Q: What is the target?

A: It is uS4, a protein of the small ribosomal subunit, here from Methanobacteriaceae.

Q: The target sequence is: MGHPRKARKKYDTPSHPWNADRIKQENKLVQKYGLKNKKEVWKAETMVKNYRRDARELLGMSSEHNAQERQQLLGHLTRYAILPESAKLEDVLNLTVEDVLRRRLQTVVHRKGLAYTAKEARVFVVHGHIAMNNKKIDSPSYLVKRGEEEQIGYYPGSPVIKLKIPENPKKEKPKKERPKRDSYRGRGRRNRR

The starting design, a 63-residue minibinder, is: GPPPANMSPAERRQYRKDLRMLIELLALSKEELESDDEEDVEYARVSARQQEAEIRELRALLQ

A model of the two together, with the target as the first chain:
Amino acid sequence: MGHPRKARKKYDTPSHPWNADRIKQENKLVQKYGLKNKKEVWKAETMVKNYRRDARELLGMSSEHNAQERQQLLGHLTRYAILPESAKLEDVLNLTVEDVLRRRLQTVVHRKGLAYTAKEARVFVVHGHIAMNNKKIDSPSYLVKRGEEEQIGYYPGSPVIKLKIPENPKKEKPKKERPKRDSYRGRGRRNRR
Amino acid sequence: GPPPANMSPAERRQYRKDLRMLIELLALSKEELESDDEEDVEYARVSARQQEAEIRELRALLQ
């Protein structure tokens, strides 16, 4: 009698968690987005995997029976500006981790030029110096909805105003970063299928 | 300068939070001094000076 064996990991860890190429890519994402650790990358990967799984299941159903769920999935993704309003289910299959990371409040604060680096943006957010619609918001991982970007600014009375961010270009510098990143997305989904 | 103002407990707590943030920002600025991008190093140097001045000011207020 054979015995069933399964990669026993109860969490969504890949088969080879110590793979050198994956470690390098995760480190690049942590650095690029000023993340605290690789766990924040893994959470975004999980979101992308779940979105793609949901889309794949819906694509395999009849259009008549999946219409409401399709609208809910696409509505969610377009509400967070992860996909454009014209997106279709097939576009969900092409999502990348960076598509989610770009919608983090930390990232939006940095891109708006409220902070010079992504790490500085994280400090401003965690310490309550960022406001949305004049209310303090302190979660760096908050996913910014379409239209909320215009409501994001400094919290009134913040000492950040005294620091004055000199010469803030409002953009992630292309200093030593290569904008290419196709392997991370493919690796997550095409494990030998 | 004037003696320490009668700072409310809420104001004192806020200044301590501001001080903790500035200390974190200074640590980031010092880390960025090791960057290989000269513009980032210059920004970090200017920022560290400002952050140190603000830290000194807040510490004096909190005494």

Where do they meet?

A: The site spans target residues Y116 to H129, largely helical, and a second stretch from P159 to P166. The binder's first helix lays M21, L25 and L28 along it, while D40 and Y43 of the second helix meet target Y116. All structures and binding effects here are computational estimates that experiments would have to confirm.

Q: Each step changes the reference, meaning the best design so far. What does M21F do to the starting binder?

A: It is predicted to bind far better and becomes the reference. The methionine, in the first helix, contacts target V123, H127, H129 and V160. Phenylalanine keeps these and adds F124 and P159, so a flat, rigid ring probably fills this largely nonpolar pocket more completely. Elsewhere, binder D37 gains a salt bridge to target K170, while contacts with target L163 and a hydrogen bond to Y116 are lost.

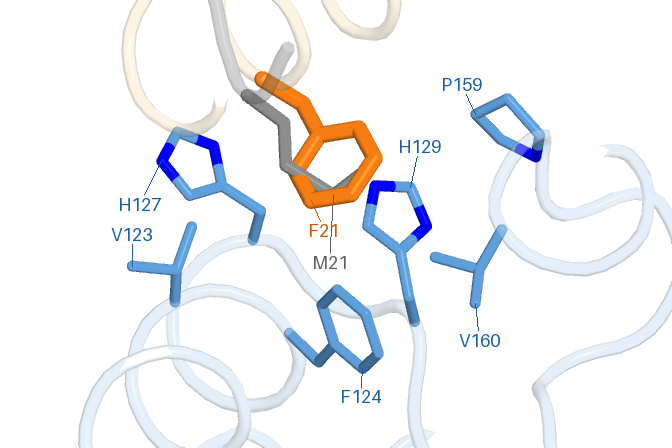
M21F beside target V123, F124, H127, H129, P159 and V160, with the old side chain gray, the new one orange and target residues blue. Each close-up shows one of several predicted models, with close polar atoms joined by dashes; a bond that most other predictions lack is treated as absent in the text.

Q: What about D18V/L25S/Q51F?

A: This variant is expected to be a far weaker binder, and it cannot be placed reliably on the target. In the reference, D18 rests against target P159, L25 covers V123 and F124, and Q51 only grazes L163. Putting a small polar serine on that hydrophobic patch is a plausible cause, but the changes are not separated.

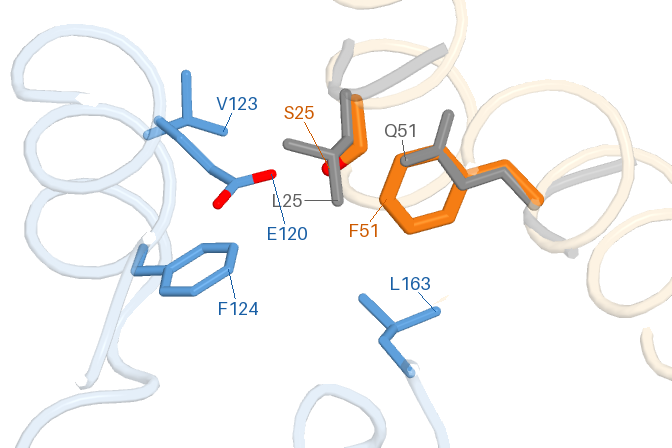
L25S and Q51F, laid onto the reference pose, near target E120, V123, F124 and L163.

Q: How does L28V fare?

A: Predicted binding is about the same, so the reference stays. Leucine lies against target K119 and E120, whereas the shorter valine reaches only K119. Binder L25 picks up E120 and E32 meets T117, while F21 loses P159, so the gains may offset the losses.

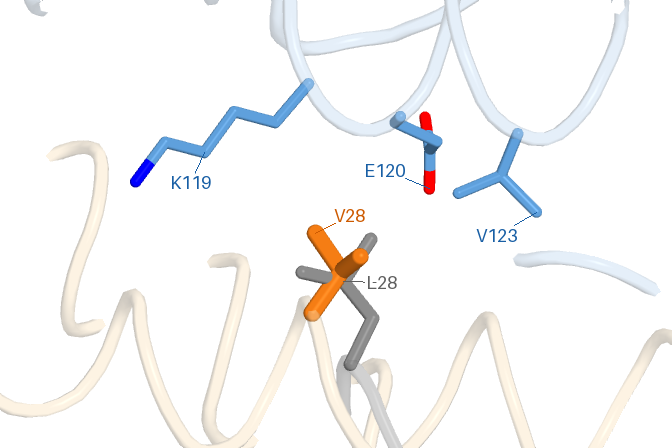
L28V with target K119, E120 and V123.

Q: And V41R?

A: It is predicted to bind about equally well and is not kept. Neither valine nor arginine at this second-helix position makes a lasting contact with the target, which probably explains why added bulk and charge matter so little.

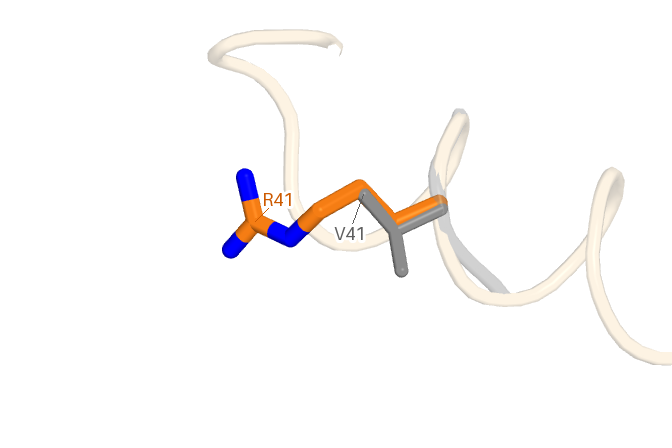
V41R, with the old binder laid onto the new pose and no target residue close enough to draw.

Q: What comes of D18E/D40G/Q50R?

A: The design is predicted to bind worse and is set aside. E18 retains the contact with target P159. R50 keeps a hydrogen bond to the backbone of K164 but loses the glutamine's packing against L163 and K164. G40 gives up a salt bridge to K170, and binder D37 loses its own. Glycine may also loosen the second helix, though no single change can be blamed.

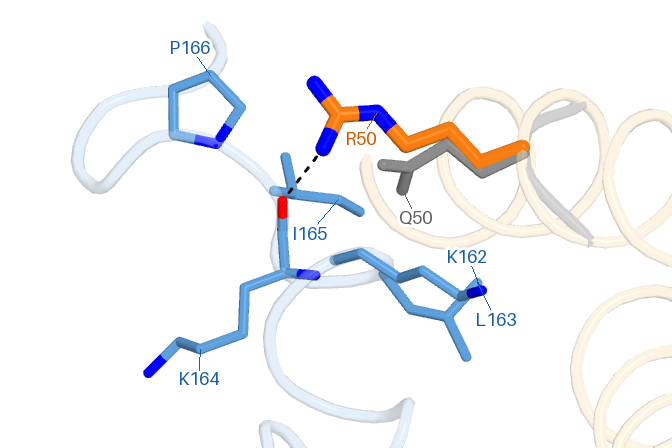
Q50R near target L163, K164 and P166, with the old binder laid onto the new pose.

Q: What does F21W do?

A: A far weaker binder is expected, with no dependable placement on the target. Phenylalanine sits closely among target V123, F124, H127, H129, P159 and V160. Tryptophan is also aromatic, so the likely difficulty is that its larger double ring does not fit.

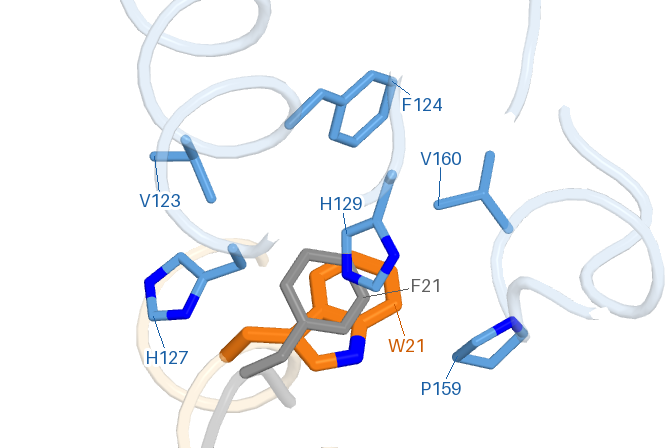
F21W among target V123, F124, H127, H129, P159 and V160.

Q: How about E39A?

A: Predicted binding is essentially unchanged, and the reference stands. Glutamate and alanine alike only brush target Y116, so this second-helix charge seems to contribute little.

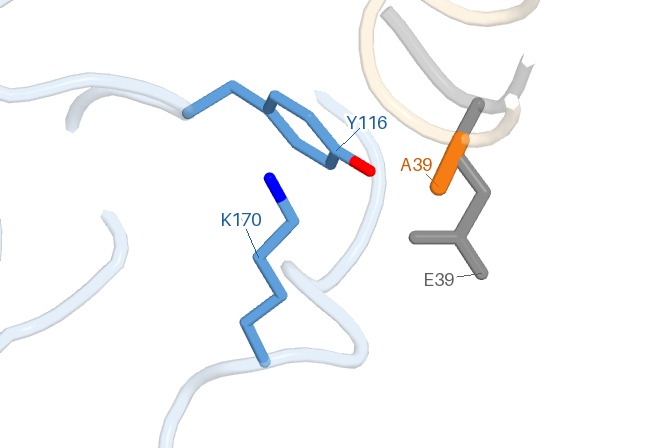
E39A near target Y116 and K170.

Q: What follows from E24D/Y43I?

A: This pair is predicted to bind far worse, and its position on the target becomes uncertain. In the reference, E24 touches target V123 and hydrogen-bonds to H127. Y43 lies against Y116, E120 and P166 and hydrogen-bonds to E120. Aspartate keeps the acid on a shorter arm, while isoleucine has neither ring nor hydroxyl. This step alone cannot apportion the loss.

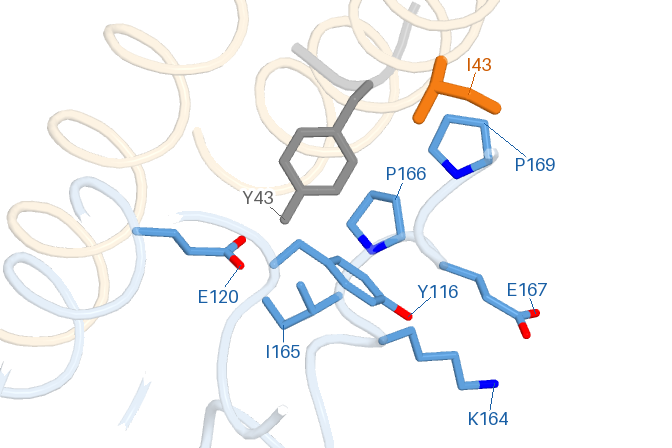
Y43I with target Y116, E120, K164 and P166.

Q: And D18I/F21D/L25D?

A: It is expected to be a much weaker binder, and no trustworthy complex emerges. Besides altering the contact with target P159, it puts acids in place of F21 and L25, which cover V123 and F124. Burying charge against nonpolar side chains is costly, which probably accounts for much of the combined effect.

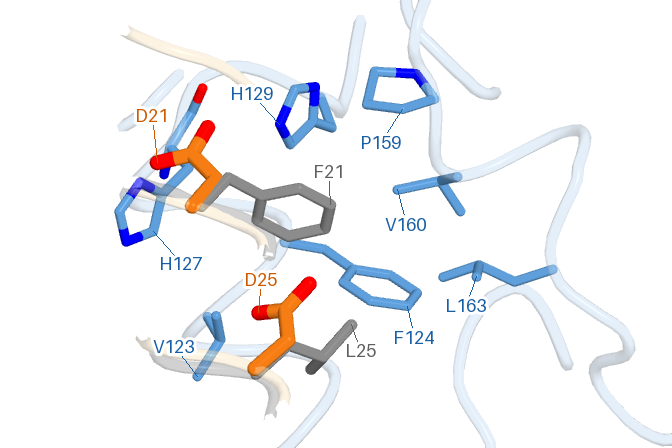
F21D and L25D, laid onto the reference pose, near target V123, F124, H127 and V160.

Q: What happens with R20Y/F21E/D37E?

A: The variant is predicted to bind far worse, without a well-defined pose. In the reference, R20 only skims target H127, and D37, in the loop between the helices, forms salt bridges with K170 and K173. A charged glutamate in the F21 pocket is the likeliest cause, although it is not isolated.

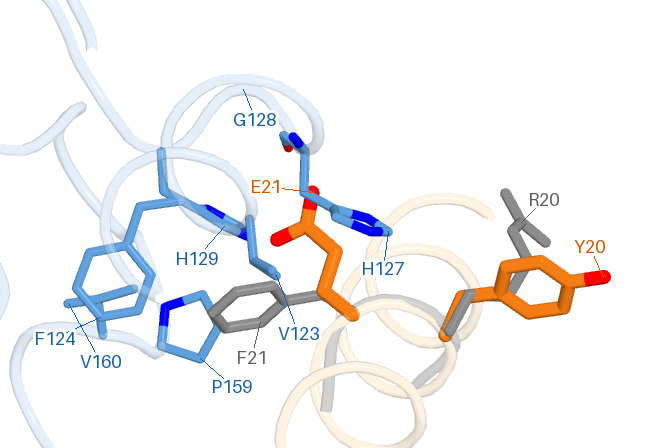
F21E and R20Y, laid onto the reference pose, near target F124, H127, H129 and P159.

Q: What about E32L/E39D?

A: This design is predicted to bind better, and both changes enter the reference. E32, in the first helix, hardly reaches target K119, whereas leucine settles against Y116 and T117. D39, like the glutamate, only grazes Y116. Binder D40 also gains a backbone hydrogen bond to Y116, and L28 reaches V123. The new nonpolar contact is a reasonable explanation, but D39 may share the credit.

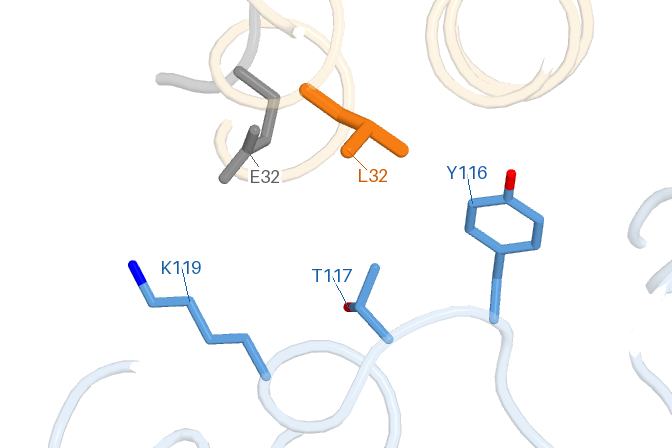
E32L with target Y116, T117 and K119.

Q: How does E24R fare?

A: It is expected to be a far weaker binder, with no reliable docking arrangement. The glutamate touches target V123 and hydrogen-bonds to H127. Arginine is longer, positive and a hydrogen-bond donor, so it probably cannot replace an acceptor beside that histidine.

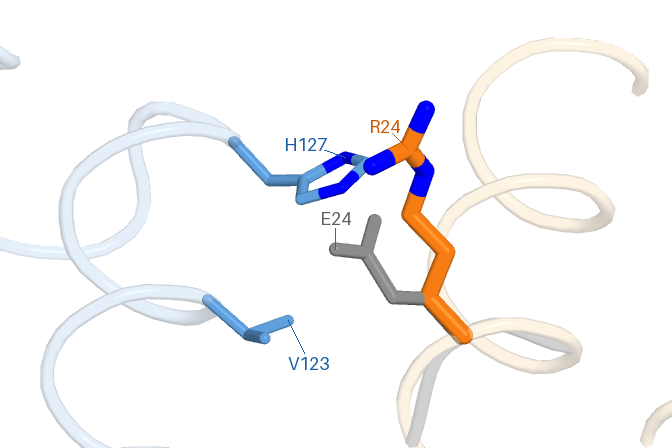
E24R, laid onto the reference pose, beside target V123 and H127.

Q: What does E24D/L28V/E54D give?

A: A stronger binder is expected, and all three changes are carried forward. D24 keeps the hydrogen bond to target H127 and now nestles against that residue as well as V123. V28 holds K119 and E120 but releases V123, and binder E31 lies closer against K119. D54 loses a marginal contact with L163. Shorter side chains may let the first helix sit more snugly, though none can be credited alone.

Since D24 is accommodated here, Y43I looks the likelier cause of the earlier E24D/Y43I result, allowing for the different background.

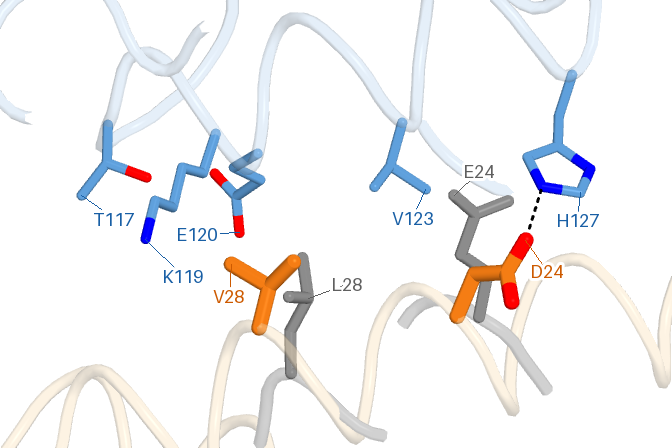
L28V and E24D with target K119, E120, V123 and H127.

Q: And L32K?

A: It is predicted to bind far worse, so leucine stays. Leucine lies against target Y116 and T117, while lysine makes only glancing contact with T117. The binder shifts, and its D40 no longer rests against Y116. With both glutamate and lysine engaging poorly, this spot appears to prefer a nonpolar side chain.

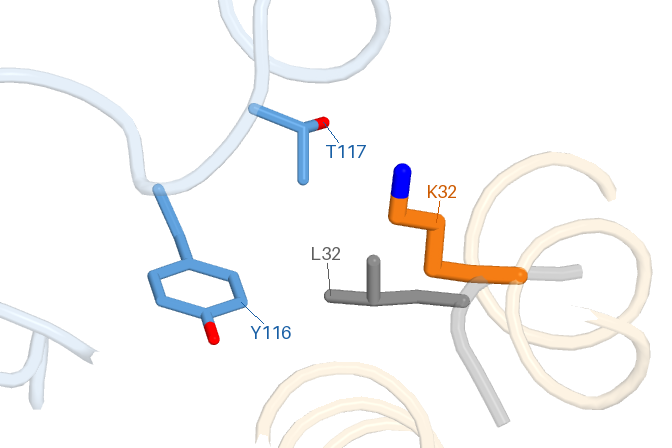
L32K beside target Y116 and T117.

Q: What is the effect of L25F/E38S?

A: Predicted binding stays about level, and neither change is kept. Leucine contacts target E120, V123 and F124. Phenylalanine trades V123 for L163 as the pose shifts, suggesting that another large hydrophobic residue can serve here. Position 38, in the second helix, has no stable target contact before or after.

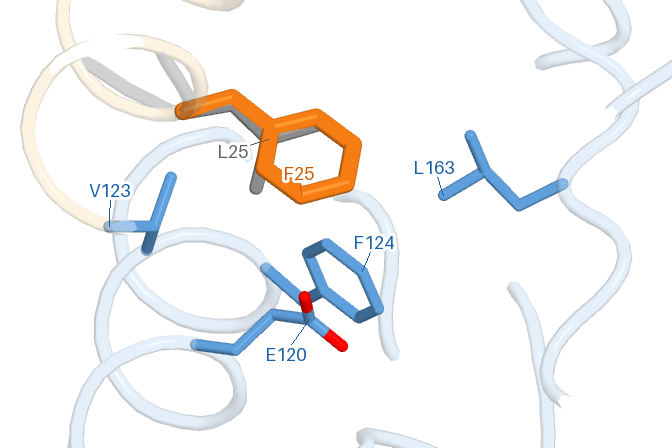
L25F near target E120, V123, F124 and L163, with the old binder laid onto the new pose.

Q: What about R20K/L25Q/Q50M?

A: This variant is predicted to bind far worse and finds no convincing pose. In this reference, R20 scarcely meets target H127 and Q50 has no persistent contact. Suspicion therefore falls on the polar glutamine replacing L25 over V123 and F124. That fits the serine and aspartate variants, although each includes other changes.

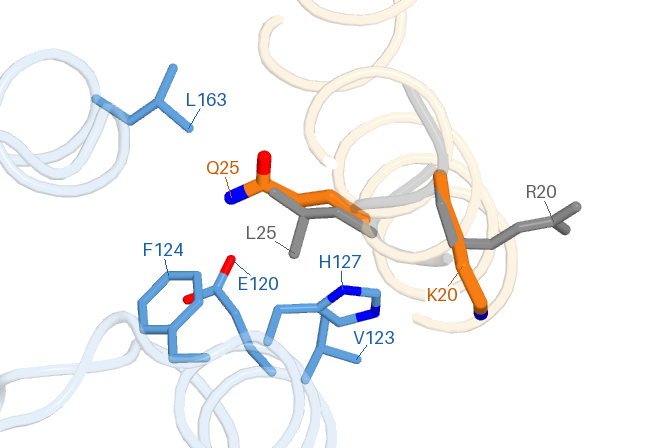
L25Q and R20K, laid onto the reference pose, near target E120, V123, F124 and H127.

Q: Which design is best overall?

A: The one carrying M21F/E24D/L28V/E32L/E39D/E54D, which is predicted to bind far better than the start, with a confidently modelled interface.

Its sequence is: GPPPANMSPAERRQYRKDLRFLIDLLAVSKELLESDDEDDVEYARVSARQQEADIRELRALLQ

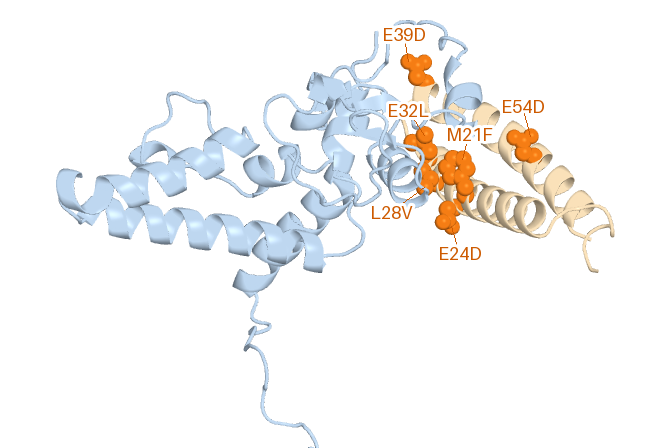
The final complex, with the target pale blue, the binder pale orange and side chains that differ from the start as orange spheres.

Q: What does this target want from a binder?

A: The predictions favor a hydrophobic face on the first helix. Binder position 21 does best with phenylalanine, in the pocket formed by target V123, F124, H127, H129, P159 and V160. Position 25 suits leucine or phenylalanine against F124, position 28 valine or leucine by K119 and E120, and position 32 leucine against Y116 and T117.

Polar contacts border that face. An acid at binder position 24 hydrogen-bonds to target H127, and E31 forms a salt bridge with K119. From the second helix, D40 hydrogen-bonds to Y116, and Y43 lies against Y116 while bonding to E120. Both seem worth keeping, though neither is changed alone. Positions 38, 39 and 41 appear tolerant.

The predictions argue most directly against tryptophan at 21, arginine at 24 and lysine at 32. On the less direct evidence of combined changes, they also disfavor acids at 21 and polar or charged side chains at 25.